The target is a putative ATP-dependent zinc protease domain-containing protein, possibly just one domain of it: MVRVIIKPFEKVRLYGKKVIEIIAKIDTGAYRSSIDKELAEELELREVGEKGFRSSLGRERRKLVKLKFELAGKLIETEVSVADRSRMKYKMIVGRRDLKGFSVKID

The starting binder is a nanobody, numbered sequentially rather than by an antibody scheme: EVQLVESGGGLVQAGGSLRLSCAASGSISDFVAVGWYRQAPGKQRVVVASIDSEGKPFYSNSVKGRFTISRDNAKNTVYLQMNSLKPEDTAVYYCWLLSPSGKDYWGQGTQVTVSS

The site spans target strands bearing R13, Y15, V19, E21, K68, E70 and L75, plus nearby loops. The binder's framework meets target E70 and G73 to L75, CDR2 lies against R13, V19 and E21, and CDR3 against Y15, K68 and L75. All structures and binding effects here are model predictions, and experiments might show otherwise. Each candidate is compared with the incumbent, the best design so far.

## Candidate 1

Which binds more strongly, V32->F/F58->Y/L98->V or the incumbent?

The incumbent is predicted to, by far. In the starting binder, V32 grazes the target's Y15 to V19 stretch, F58 rests on R13, V19 and E21, and L98 on Y15 and K68. The candidate has no reliable pose, and no one mutation can be blamed.

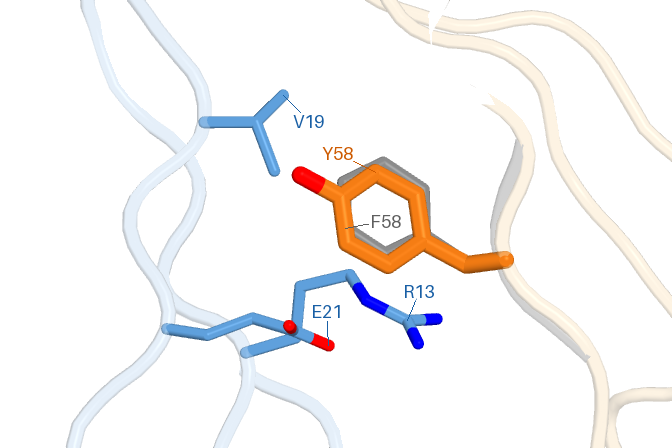
F58->Y, laid onto the incumbent's pose by target R13, V19 and E21, with the old side chain gray, the new orange and target residues blue. Here and below, any dashes link polar atoms that lie close in one sampled model; the text goes by what most predictions agree on, which may be fewer bonds.

## Candidate 2

Should we expect F58->E to boost binding?

No, expect a steep decline. The binder's F58 covers target R13, V19 and E21, and with glutamate the model cannot settle on a placement. Glutamate could pair with arginine, but it plausibly suffers from giving up the ring and bringing negative charge near target E21.

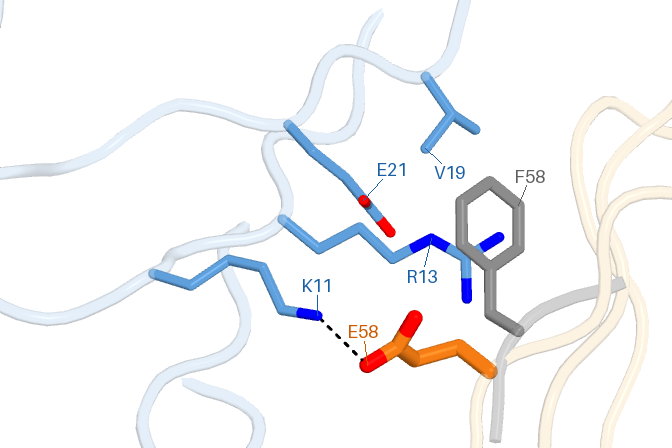
F58->E with target K11, R13, V19 and E21.

## Candidate 3

With F58->W/W96->D/G102->R, would the binder hold the target more firmly?

No, far less firmly in the prediction, and its position becomes uncertain. Besides enlarging the ring at 58, this replaces binder W96, which lies against target Y15 and L75, with a small acid. It also puts a positive charge at binder 102, whose backbone hydrogen-bonds to target K68. Any of these could be costly.

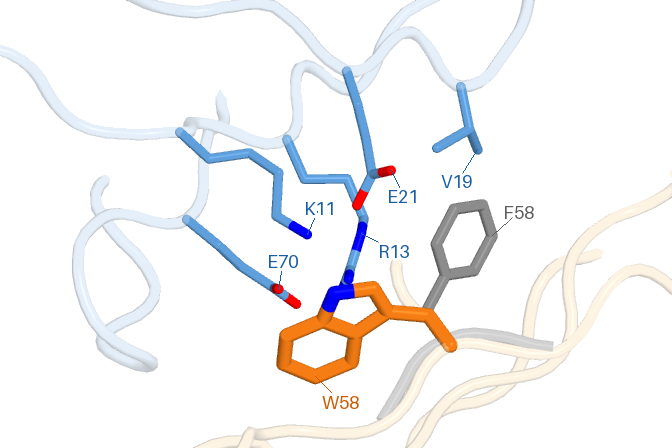
F58->W, laid onto the incumbent's pose, with target K11, R13, V19, E21 and E70.

## Candidate 4

What is the expected effect of F58->G?

It is expected to diminish binding greatly, and no dependable complex emerges. Glycine leaves nothing to touch target R13, V19 or E21, and it can loosen the binder's backbone. The position appears to need a side chain.

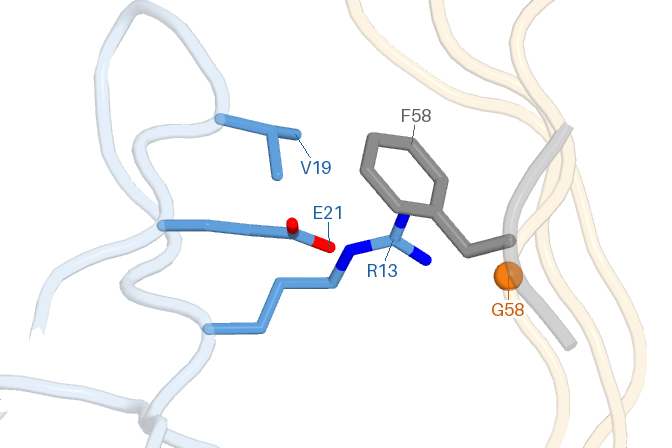
F58->G with target R13, V19 and E21.

## Candidate 5

Does A33->E/F58->N/L98->W reduce the binder's hold?

Yes, the predicted hold is much reduced. Binder A33, which only brushes target Y15 and V19, acquires a charge, F58 loses its ring, and L98 becomes bulkier beside target Y15 and K68. Without a trustworthy pose or separate tests, their effects cannot be untangled.

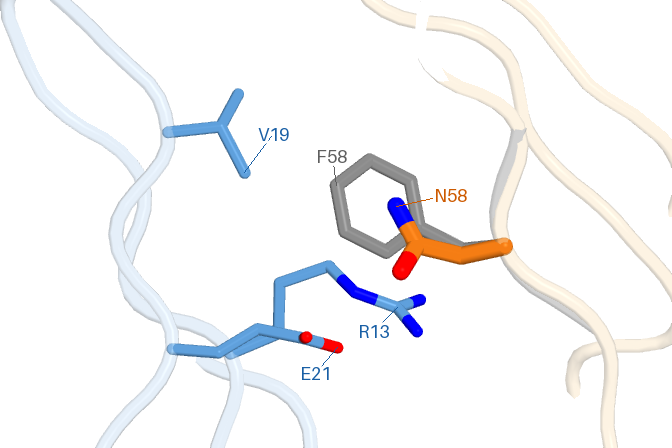
F58->N, laid onto the incumbent's pose, with target R13, V19 and E21.

## Candidate 6

How does F58->K rank against the incumbent?

They look equivalent in the prediction, so the incumbent stays. Lysine keeps contact with target R13 and E21, loses V19 and forms a salt bridge to E21, which may offset the missing ring. Elsewhere, binder G42 gains a hydrogen bond to the backbone of target V2, and binder Q44 to those of V2 and G101, with no net benefit.

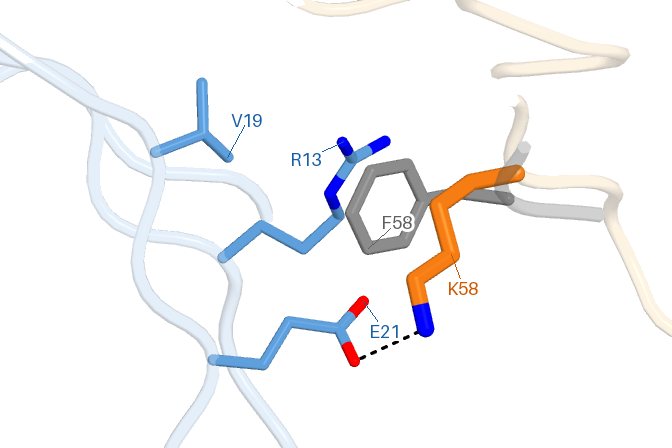
F58->K with target R13, V19 and E21.

## Candidate 7

Is D104->L likely to boost binding?

No, a large decline is predicted, with no convincing placement on the target. The binder's D104 forms a salt bridge with target K68. Leucine is roughly similar in shape but uncharged, so losing that pairing is the likely cost.

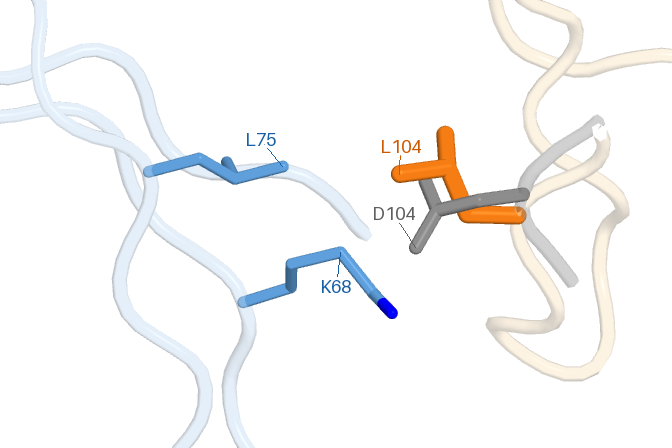
D104->L with target K68 and L75.

## Candidate 8

Had the binder carried F58->L, would it hold on more firmly?

No, less firmly by the model's estimate, and the pose is unresolved. Leucine loses less than glutamate or glycine, perhaps because it keeps some nonpolar bulk. Yet it offers neither phenylalanine's flat face against target R13 and V19 nor lysine's charge for E21.

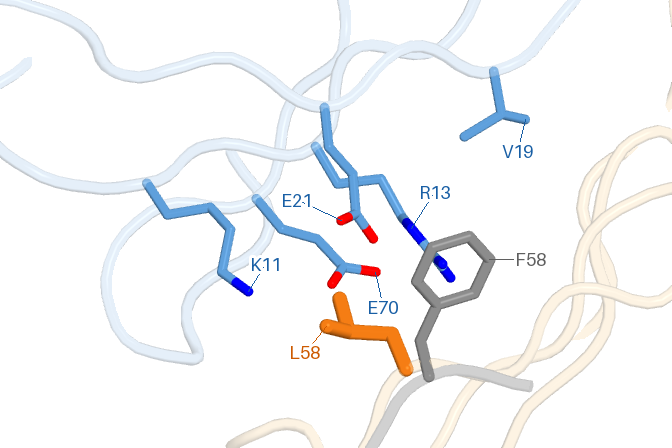
F58->L with target K11, R13, V19, E21 and E70.

## Candidate 9

What should W96->F do to binding?

It is expected to weaken it. The binder's tryptophan spans target Y15 and L75, and the smaller ring may not reach both as well. That remains an inference, since the candidate cannot be placed with confidence.

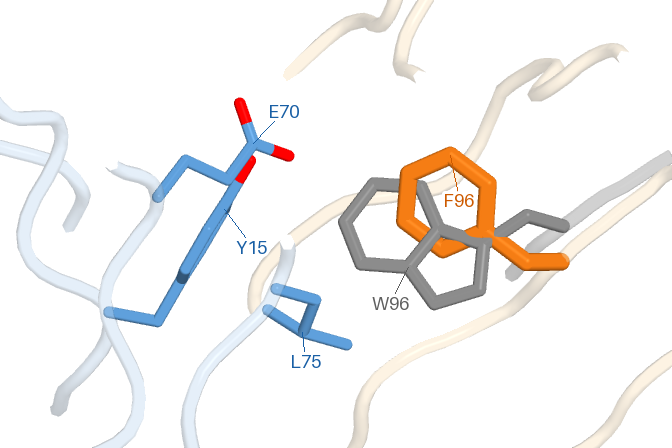
W96->F with target Y15, E70 and L75.

## Candidate 10

Does G102->L loosen the binder's hold?

No, the predicted hold becomes far firmer, and this candidate is the new incumbent. Binder 102 keeps its backbone hydrogen bond to target K68, while binder G42 and Q44 gain the backbone bonds at target V2 and G101 seen with F58->K. Those brought no net gain there, so the contacts do not fully explain this result. Leucine may stiffen CDR3 or add nonpolar surface near target Y15.

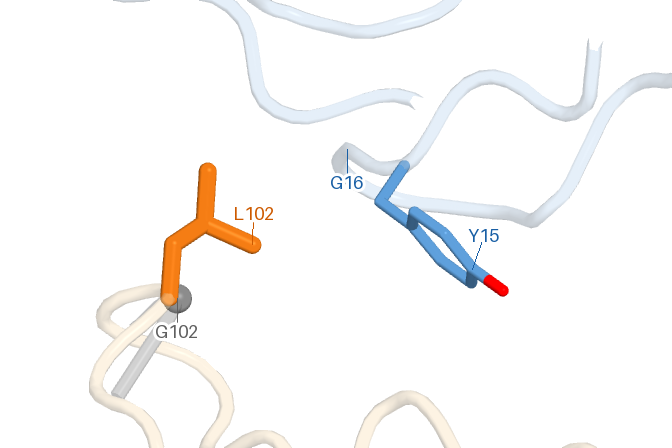
G102->L with target Y15 and G16.

## Candidate 11

Which is stronger, F58->Y/L98->R/D104->N or the incumbent carrying L102?

The incumbent appears much stronger in the model, which finds no reliable arrangement for the candidate. Binder 58 gains a hydroxyl, 98 becomes positive beside target K68, and 104 loses the charge that pairs with that lysine. The last two could both disfavor K68, though this candidate isolates neither.

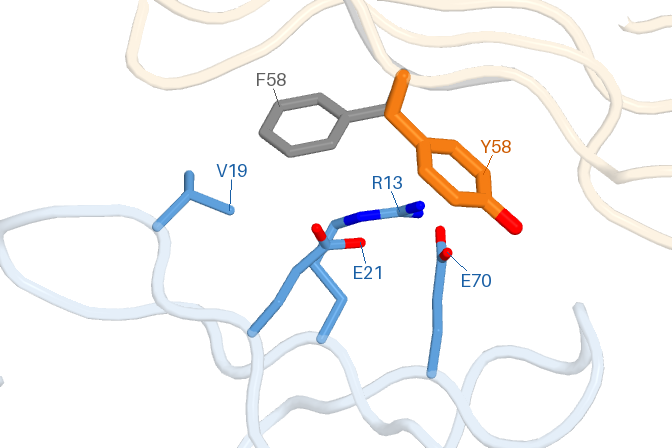
F58->Y, laid onto the incumbent's pose, with target R13, V19, E21 and E70.

## Candidate 12

Should we expect a boost from D104->N alone?

No, expect a sharp decline. The binder's aspartate lies against target K68 and forms a salt bridge with it, despite the like charge of target E77 nearby. Asparagine only skims K68, L75 and E77. Since the shape hardly changes, the charge seems to matter, and pairing with K68 evidently outweighs any repulsion from E77.

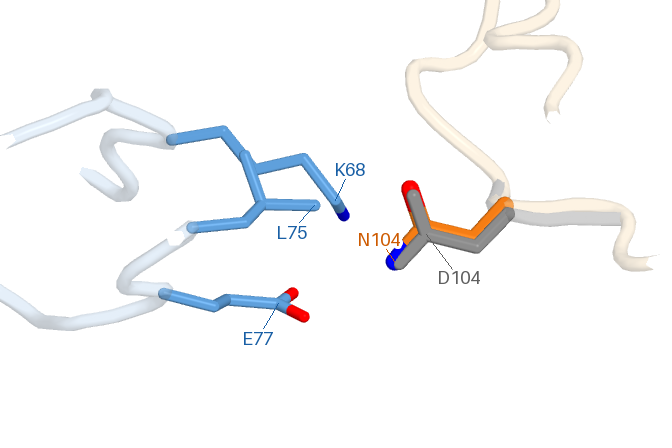
D104->N with target K68, L75 and E77.

## Candidate 13

Would D52->E give a firmer hold?

Yes, the prediction is firmer, and E52 joins L102 in the incumbent. The binder's aspartate scarcely reaches target V19, whereas glutamate, one methylene longer, settles against it. Binder F58 meanwhile loses contact with target V19 and E21 but keeps R13. Extra reach is the probable benefit, as the charge is unchanged.

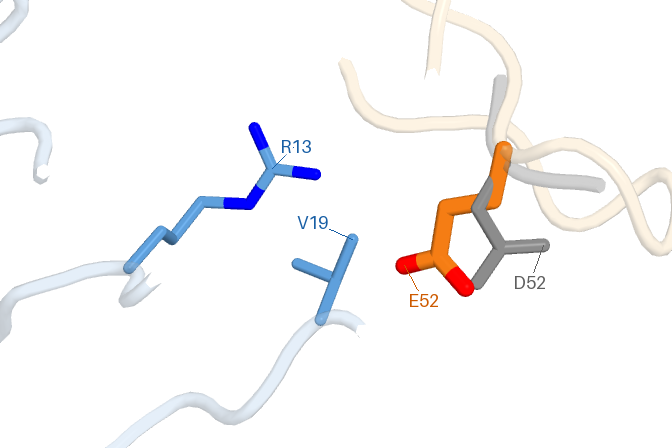
D52->E with target R13 and V19.

## Candidate 14

What effect is expected from V32->L?

It is expected to diminish binding, so the incumbent stays. The binder's valine makes only glancing contact with target Y15, G16 and V19, while leucine presses against Y15 and V19. The closer contact looks favorable and does not explain the loss.

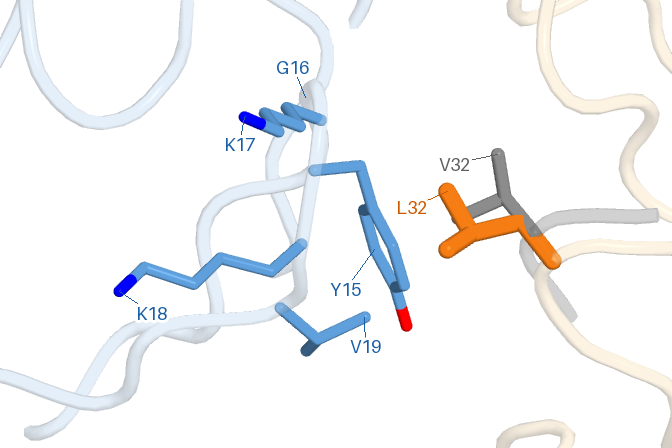
V32->L with target Y15, G16, K17, K18 and V19.

## Candidate 15

Does V32->L/P57->I/F58->H reduce the hold?

No, the modelled hold becomes firmer, and all three mutations enter the incumbent. Binder L32 now lies against target Y15, K18 and V19. H58 keeps a ring on target R13 and adds a hydrogen bond to it, and binder K56 gains a salt bridge with target E21. Neither proline nor isoleucine at 57 touches the target steadily, though removing proline may let CDR2 adjust.

Because V32->L alone is unfavorable, the gain depends on the mutations at 57 and 58, singly or together. Their shares, and whether L32 helps in their company, are unknown.

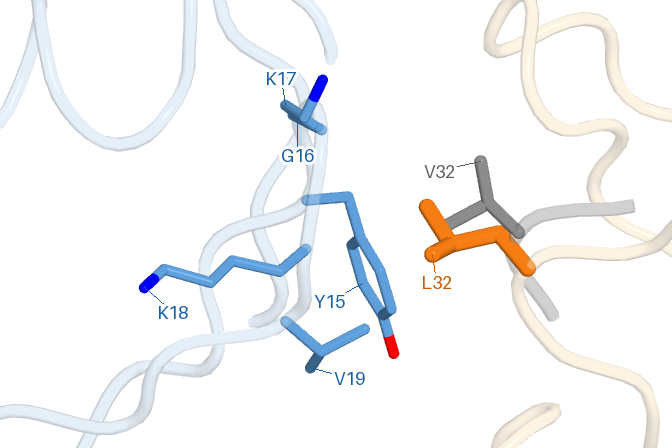
V32->L with target Y15, G16, K17, K18 and V19.

## Candidate 16

How does A33->G/E52->S/L98->A compare with the incumbent?

The incumbent is predicted to bind far more strongly, and the candidate has no well-defined pose. Each mutation shortens a binder side chain: A33 lightly touches target Y15, E52 rests on V19, and L98 on Y15 and K68. Together they probably leave this patch poorly covered.

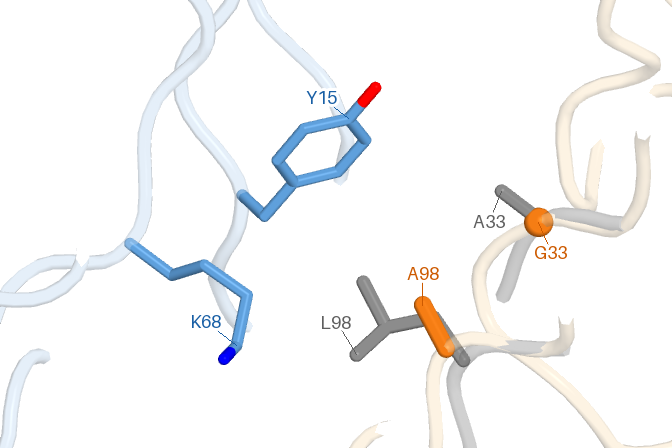
L98->A and A33->G, laid onto the incumbent's pose, with target Y15 and K68.

## Candidate 17

Can we expect D104->Y to boost binding?

No, expect a large drop, with the binder's placement in doubt. A tyrosine ring can lie along a lysine, but it cannot form the aspartate's salt bridge with target K68. As with leucine and asparagine, the missing negative charge is the likely cause.

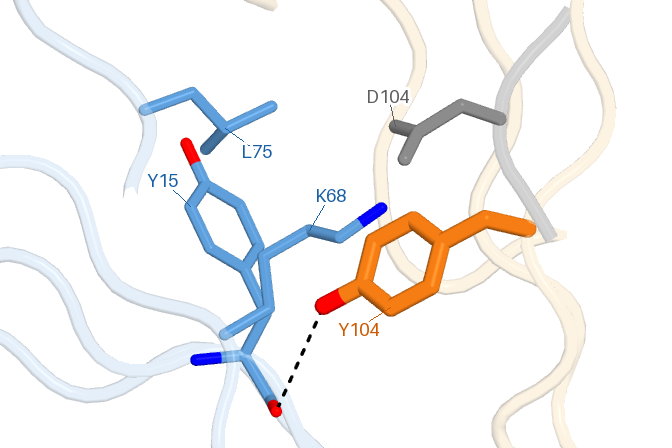
D104->Y with target Y15, K68 and L75.

## Candidate 18

With S50->L, would the binder hold on more firmly?

No, the computed hold is weaker, and the incumbent stays. The binder's serine has no lasting target contact, and leucine just grazes target R13, Y15 and E70. Binder H58 gains a hydrogen bond to target E21, but binder V47 loses contact with target E70, and binder W106 with target L75. The added bulk may nudge the framework out of position.

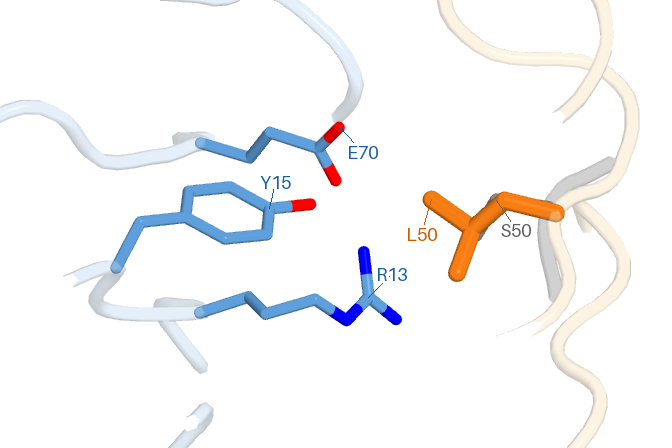
S50->L with target R13, Y15 and E70.

## What the predictions favor

The best design is candidate 15, carrying V32->L/D52->E/P57->I/F58->H/G102->L: EVQLVESGGGLVQAGGSLRLSCAASGSISDFLAVGWYRQAPGKQRVVVASIESEGKIHYSNSVKGRFTISRDNAKNTVYLQMNSLKPEDTAVYYCWLLSPSLKDYWGQGTQVTVSS

It is predicted to bind far better than the start, with a confidently modelled interface.

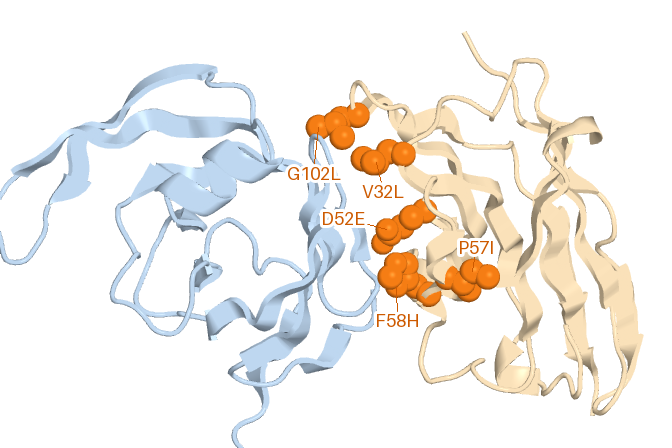
The final complex, with the target pale blue, the binder pale orange and side chains that differ from the start as orange spheres.

The predictions favor nonpolar cover around target Y15, supplied by binder W96, L98, L102 and L32. L102, which touches target Y15 and G16 in the final model, gives the largest single gain, while L32 succeeds only alongside other mutations. Target K68 wants an acidic partner at binder 104, and target V19 suits the reach of glutamate at 52.

Target R13 and E21 favor a ring or a long positive side chain at binder 58. Phenylalanine and lysine look comparable, and the final design combines H58 on R13 with K56 on E21. The framework completes the interface through positions never mutated here: binder Y37 and V47 hydrogen-bond to target E70 and G73 respectively, binder G42 and Q44 hold the target's N-terminal end, and binder W106 rests on target L75.

The models advise against removing the charge at binder 104, shrinking W96, placing glutamate, glycine or leucine at 58, or enlarging S50 to leucine. Every candidate that replaces L98 also fares badly, though always with other mutations present.